Interviewer: The target is a YhcH/YjgK/YiaL family protein from Bacteroidales: MIYDSINNIQTYKGLSEDIRIGLEFLCQLTPDTERGIYQLNPRVKAIVSEYETKPENENGYEAHRQNIDIQYLITGEERIACLPVEWLTETKPYSQEYDCALYSAVTIPNPSSLIPHPSYLTLLPGYFAILYPQDGHMPQLTLTTPTKVKKVVIKVALPEES

The starting design is an 80-residue minibinder: MSRAERILRRAARFLRRIYRKLGLGSEQFHQFGDGPSSIDDALNAAENVNSPNFLNQLSPEERREALRLRAELRELAEEQ

Modelled complex:
């Protein structure tokens, strides 16, 4: 999991070309950017949409297996709760159709383990998160009050396993 | 079944199909399998699909249904 300012994207130039392409695309975004799908190359697509944040996310945590997410707000504010998938309990099995599995946090573990607290990421214009398959995340959470956001999610395809 | 429930079920089936067709993943909408959780959630999804850069990827039939659902969901949202 990576969380940083858009002013620091050069720090990540050594990760992959596709991640770099996605991070550089963030620099082109303005409040006037239209909703839709932007295909940046065969493996990288950006999805611009709008929604309202909520105090809770009824889906719980989610994780992806075929894509890395780069999440960024064009306008508004949002919190994302993050926990490693290995600390979560699967509630809905992985769907190839949606590239998603759902999870819940363990509220009370057995006496021999500790319950980790989630890391909360604050998304605002100027800050991005990179979420890998091991990064369970619960997005669309209200930071201060429920508000409408314009968000880009960049899907960076991982090599298919076979 | 009430008018609202009928519209929400139709919206759930349509929006899930469109999101799958467009490859939009599940982050915001994979719960539509059992129907949308609220009128506001369905409306937000319909507003996204009705933006020009999504609409231009739909068939004429799909565009008509997207516009119809958005209008019905806007009306329901105003009644709340």
């Amino acid at each position: 999991m990576i969380y940083d300012s858009i002013n620091n994207i050069q720090t990540y130039k050594g990760l992959s070309e596709d991640i770099r392409i996605g991070l550089e695309f963030l620099c082109q975004l303005t409040p006037d950017t239209e909703r839709g799908i932007y295909q940046l190359n065969p493996r990288v697509k950006a999805i611009v949409s709008e929604y309202e944040t909520k105090p809770e996310n009824e889906n719980g945590y989610e994780a992806h297996r075929q894509n890395i997410d780069i999440q960024y707000l064009i306008t508004g504010e949002e919190r994302i709760a993050c926990l490693p998938v290995e600390w979560l309990t699967e509630t809905k099995p992985y769907s190839q159709e949606y590239d998603c599995a759902l999870y819940s946090a363990v509220t009370i573990p057995n006496p021999s383990s500790l319950i980790p607290h989630p890391s909360y990421l604050t998304l605002l214009p100027g800050y991005f998160a990179i979420l890998y398959p091991q990064d369970g995340h619960m997005p669309q959470l209200t930071l201060t009050t429920p508000t409408k956001v314009k968000k880009v999610v960049i899907k960076v395809a991982l090599p298919e396993e076979s | 079944m009430s008018r609202a429930e009928r519209i929400l079920r139709r919206a759930a089936r349509f929006l899930r199909r469109i999101y799958r067709k467009l490859g939009l993943g599940s982050e915001q909408f994979h719960q539509f399998g059992d129907g949308p959780s609220s009128i506001d959630d369905a409306l937000n999804a319909a507003e996204n699909v009705n933006s020009p850069n999504f609409l231009n990827q739909l068939s004429p039939e799909e565009r008509r249904e997207a516009l119809r659902l958005r209008a019905e969901l806007r009306e329901l949202a105003e009644e709340q």

Where does it sit?

Designer: Across target strands bearing Ile37, Ile47 and Tyr51, and loops bearing Arg35 and Tyr98. All structures and effects here come from computer predictions, not measurements.

Interviewer: The first variant combines N48R and N53E. What do the original residues do?

Designer: Binder Asn48, in helix 3, hydrogen-bonds to target Arg35 and the Glu50 backbone and rests against Ser49. Binder Asn53 grazes target Arg35 through Tyr38. The variant comes out behind in the prediction, with no reliable placement. Losing those hydrogen bonds may matter, but neither change is isolated.

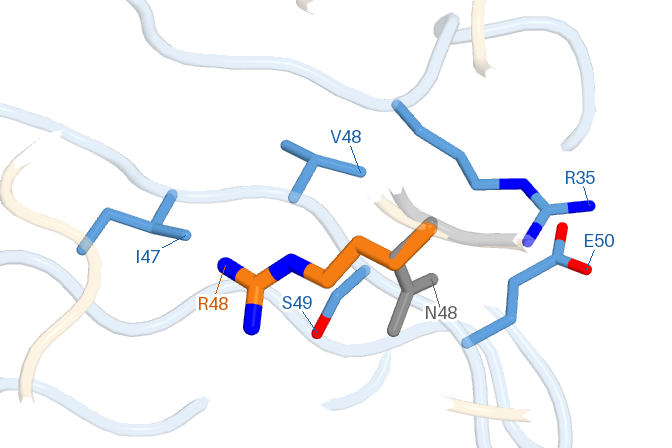
N48R, laid onto the earlier pose near target Arg35, Ser49 and Glu50, with the old side chain gray, the new one orange and target residues blue. Each close-up shows one of several predicted models, with close polar atoms joined by dashes; the description keeps to bonds found in a majority of the models.

Interviewer: What about R20L, in helix 1?

Designer: Binder Arg20 forms a salt bridge with target Glu97. The modelled interaction gets stronger, making this the current lead. Leucine lies against target Glu97 and Tyr98, and the binder's Leu22 backbone gains a hydrogen bond to target Lys45. Nonpolar contact with the ring may outweigh the salt bridge.

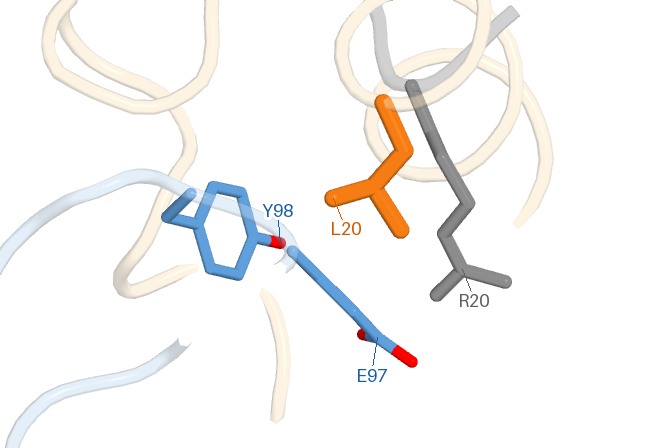
R20L beside target Glu97 and Tyr98.

Interviewer: And S51T with P52R?

Designer: The binder's loop residue Ser51 hydrogen-bonds to the target's Arg35 backbone, while Pro52, in helix 4, skims target Glu34. The predicted effect is negative. The binder's position becomes uncertain, leaving no contacts to explain why.

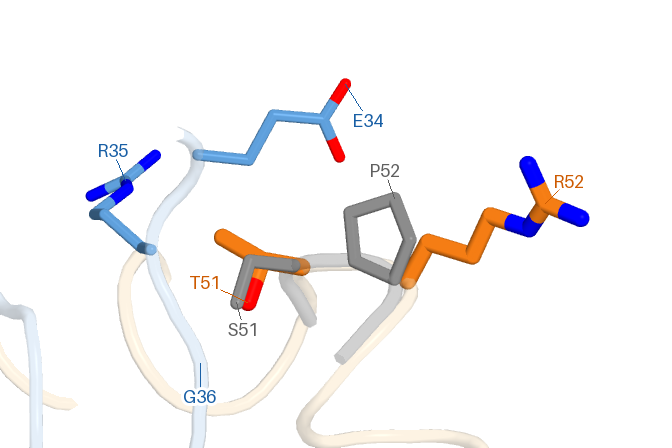
S51T and P52R near target Glu34, Arg35 and Gly36.

Interviewer: How does N48H fare alone?

Designer: It replaces the binder amide that links target Arg35 and Glu50, and is predicted to destabilize the complex severely. No dependable pose emerges. Histidine can hydrogen-bond too, so asparagine's exact geometry probably matters.

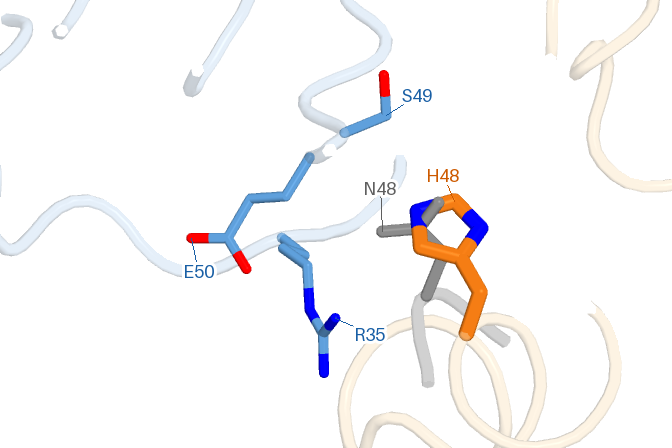
N48H near target Arg35, Ser49 and Glu50.

Interviewer: Suppose L24E, N48S and F54L come together.

Designer: Besides Asn48, this replaces binder Leu24, which contacts target Ile37 and Ile47, and Phe54, which covers target Arg35 through Ile37. The variant falls far behind in the prediction, without a settled pose. Charge beside isoleucines, a shortened hydrogen-bonding group or the lost ring could each contribute.

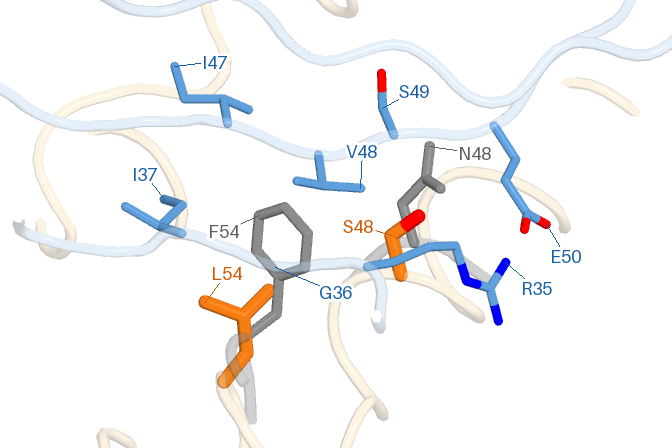
F54L and N48S near target Arg35, Ile37, Ser49 and Glu50.

Interviewer: What of L24I and N48W?

Designer: Again the binder's contacts with the target's isoleucines and with Arg35 and Glu50 are involved. The modelled interaction gets much weaker, and docking is unresolved. Tryptophan probably cannot reproduce asparagine's bonds, though isoleucine may also cost something.

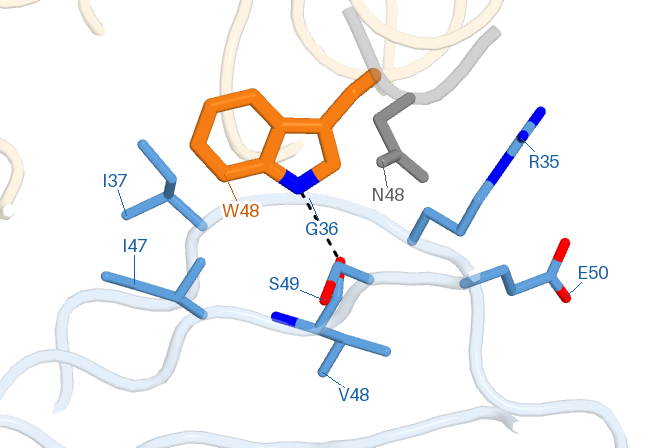
N48W near target Arg35, Ser49 and Glu50.

Interviewer: And G25H with N48S?

Designer: Binder Gly25, in a loop, only brushes target Tyr98, and Asn48 makes its usual bonds. The predicted effect is strongly negative, with no trustworthy arrangement. Serine may be too short, or the loop may need glycine's flexibility.

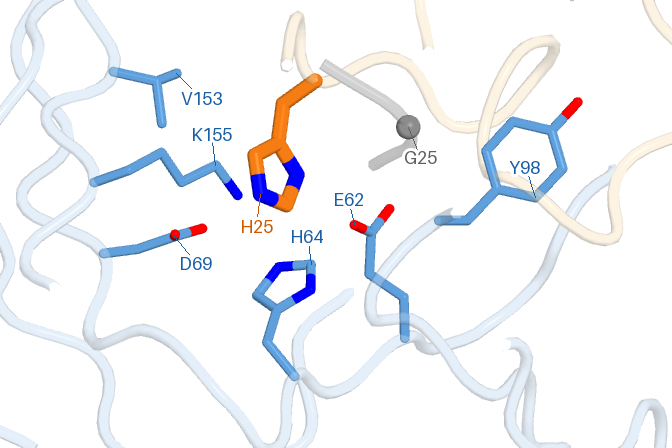
G25H, laid onto the earlier pose near target His64, Tyr98 and Lys155.

Interviewer: Next are G23I, Q28E and E47I.

Designer: Binder Gly23, Gln28 and Glu47 lightly touch target Lys45, Tyr51 and Arg35, respectively. The changes are predicted to destabilize the complex greatly, and no clear pose remains. Such faint contacts don't explain the loss.

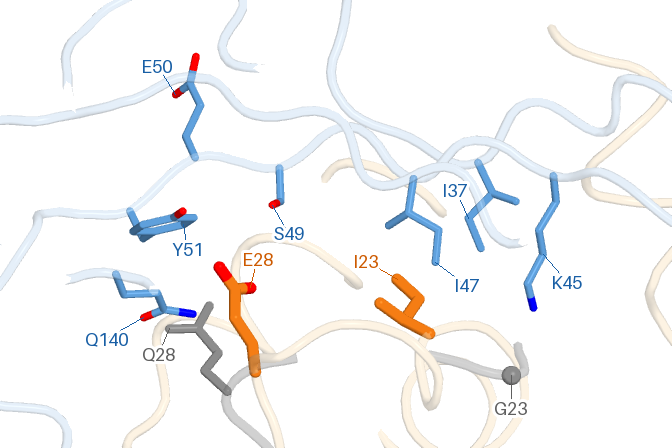
Q28E and G23I near target Lys45, Ile47, Tyr51 and Gln140.

Interviewer: How about L24M, Q28T and S51T?

Designer: Binder Leu24 meets the target isoleucines, Gln28 grazes target Tyr51, and Ser51 bonds to the target's Arg35 backbone. This variant comes out ahead in the prediction and becomes the current lead. Met24 and Thr51 preserve those contacts, while Thr28 brushes target Tyr98 instead. Flexible methionine may fit the isoleucines better, but no change earns individual credit.

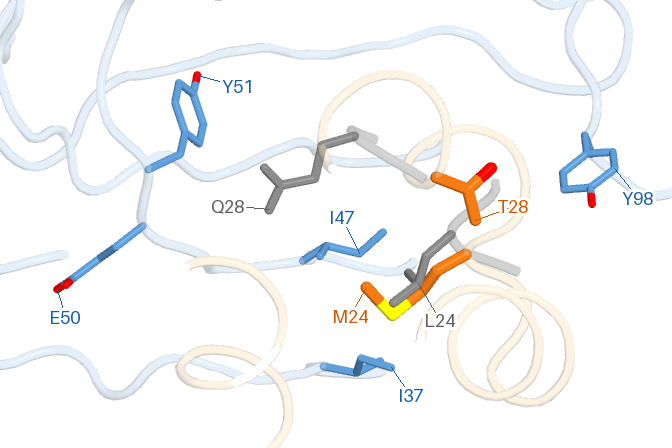
L24M and Q28T near target Ile37, Ile47, Tyr51 and Tyr98.

Interviewer: Then P52R and Q57R, both in helix 4?

Designer: Binder Pro52 and Gln57 make only glancing contact with target Glu34 and Ile37. The modelled interaction gets much stronger, and the current lead takes both changes. Arg52 forms a salt bridge with target Glu34, while Arg57 lies along target Ile37 and hydrogen-bonds to its backbone. Arginine's reach likely helps both. Thr51 and Arg52 lost as a pair earlier, so context evidently matters.

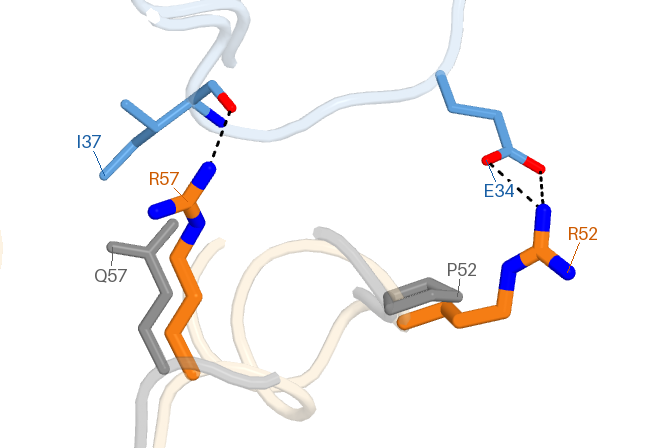
Q57R and P52R beside target Ile37 and Glu34.

Interviewer: What does E27Q do in helix 2?

Designer: Binder Glu27 contacts target Val153 and forms a salt bridge with Lys155, although the target's acidic Asp69 is close. The predicted effect is negative. Glutamine only skims target Ile47 and Val153, so here the lost bridge and contact may outweigh any relief from repulsion.

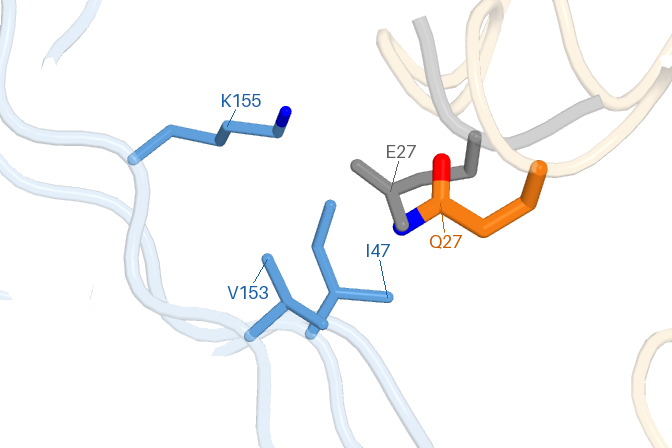
E27Q near target Ile47, Val153 and Lys155.

Interviewer: And E27D, S38Y and E47G?

Designer: Binder Glu27 has that bridge, while Ser38 and Glu47 graze target Lys54 and Arg35. The variant ends up far behind in the prediction, its placement undetermined. Aspartate's shorter reach, tyrosine's bulk or glycine loosening helix 3 could be responsible.

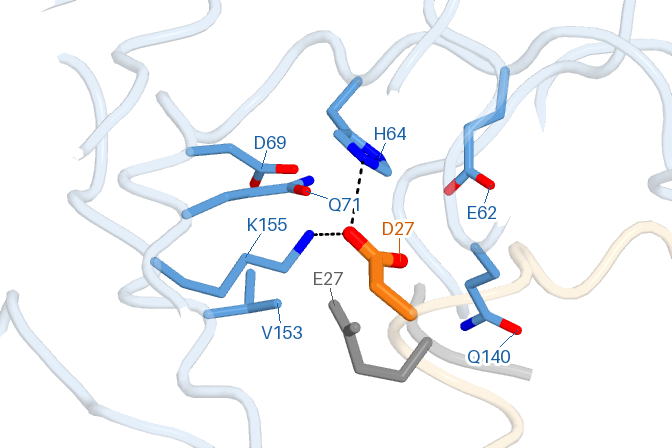
E27D near target Asp69, Val153 and Lys155.

Interviewer: What if E27Q comes with F32I and L67R?

Designer: Binder Glu27 still pairs with target Lys155, whereas Phe32 and Leu67 have no consistent target contact. The combination is predicted to stabilize the complex and becomes the current lead. Gln27 now nestles against target Ile47 and Val153. Binder Phe29 and His30 gain hydrogen bonds to target Asn59 and Asn57, while Arg16 loses target Tyr98. Ile32 and Arg67 make no steady contact either, so they may act indirectly, perhaps repositioning helix 2.

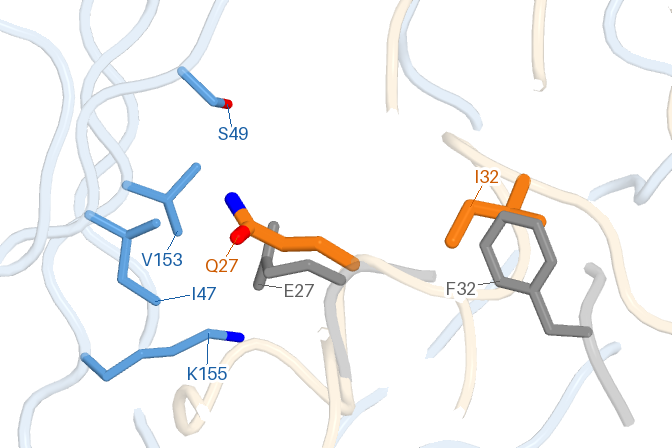
E27Q and F32I near target Ile47, Ser49, Val153 and Lys155.

Interviewer: Now Q27E, a reversal, with F29M.

Designer: Binder Gln27 contacts target Ile47 and Val153. Phe29 sits among target Lys92, Tyr98, Cys100 and Leu102. The predicted effect is positive, so both enter the current lead. Glu27 keeps glutamine's contacts without regaining the salt bridge. Met29 retains all those neighbours except Lys92, and binder Asp34 gains target Tyr98, though Ser26 and His30 each lose a contact. Methionine may suit this patch better, but it isn't isolated.

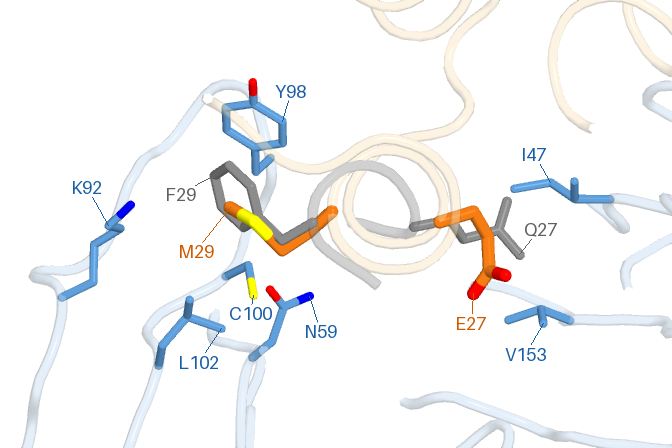
F29M and Q27E near target Tyr98, Cys100, Leu102, Ile47 and Val153.

Interviewer: What happens with N48Q, R52M and R57K?

Designer: Binder Asn48 links target Arg35 and Glu50, Arg52 pairs with Glu34, and Arg57 bonds to the Ile37 backbone. The modelled interaction gets far weaker. Gln48 keeps the Glu50 bond but loses the one to Arg35, Met52 has no lasting contact, and Lys57 merely brushes Ile37. These polar losses probably add up.

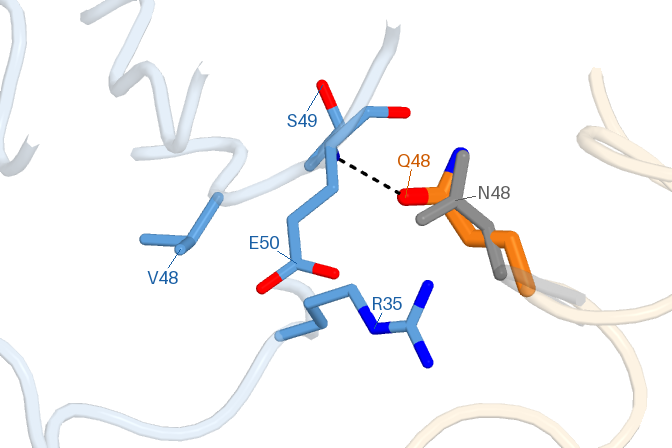
N48Q beside target Arg35, Ser49 and Glu50.

Interviewer: And T28F, H30E and Q31R?

Designer: In helix 2, binder Thr28 contacts target Tyr98, His30 hydrogen-bonds to target Glu62, and Gln31 to target Ser49. The prediction is about level, so the current lead stays. Phe28 keeps Tyr98, and Glu30 and Arg31 both bond to target Gln140, but Glu30 sits near Glu62's like charge. Gains and losses plausibly cancel.

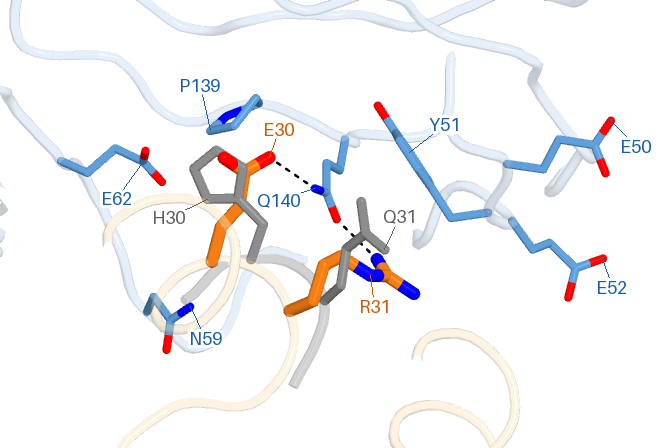
H30E and Q31R near target Tyr51, Glu62 and Gln140.

Interviewer: What about N44D, in helix 3?

Designer: Binder Asn44 hydrogen-bonds to the target's Glu50 backbone and touches Tyr51. The predicted effect is roughly neutral, and the change isn't kept. Aspartate retains Tyr51, bonds to the target's Glu52 backbone instead and forms a salt bridge with Lys148, apparently an even trade.

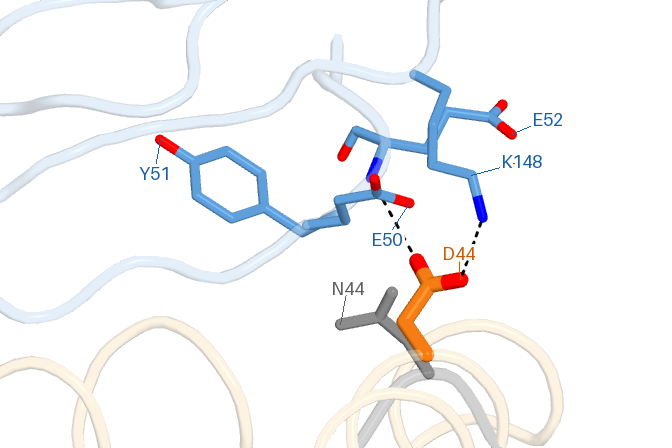
N44D beside target Glu50, Tyr51, Glu52 and Lys148.

Interviewer: Which design is best overall?

Designer: The one carrying R20L, L24M, Q28T, F29M, F32I, S51T, P52R, Q57R and L67R. It comes out far ahead of the start in the prediction, with a confidently modelled interface: MSRAERILRRAARFLRRIYLKLGMGSETMHQIGDGPSSIDDALNAAENVNTRNFLNRLSPEERREARRLRAELRELAEEQ

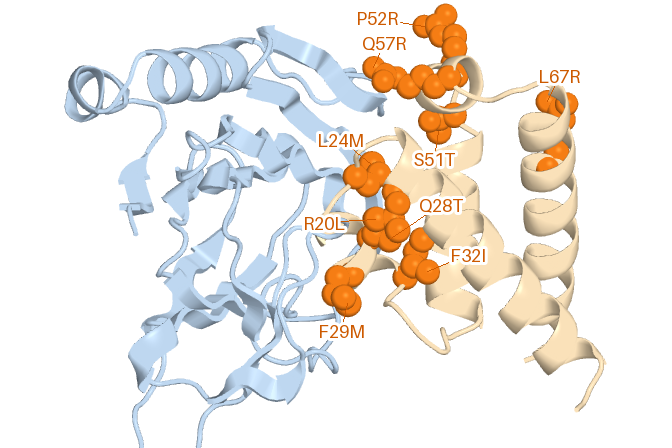
The final complex, with the target pale blue, the binder pale orange and side chains that differ from the start as orange spheres.

Interviewer: So what does this target want from a binder?

Designer: The predictions favor keeping binder Asn48 between target Arg35 and Glu50, since every variant replacing it loses. They favor arginines at binder positions 52 and 57, reaching target Glu34 and the Ile37 backbone, although these are only changed together or with other residues.

The favored nonpolar side chains are binder Leu20 and Met29 around target Tyr98, Met24 against target Ile37 and Ile47, and Phe54 over target Arg35 through Ile37. Binder position 27 takes glutamate or glutamine depending on context, and position 44 accepts asparagine or aspartate.

Avoid replacing Asn48 or giving up both arginines, and be wary of adding bulk at binder Gly23 and Gly25, where the evidence comes only from combined changes. An extra salt bridge does not by itself promise stronger predicted binding.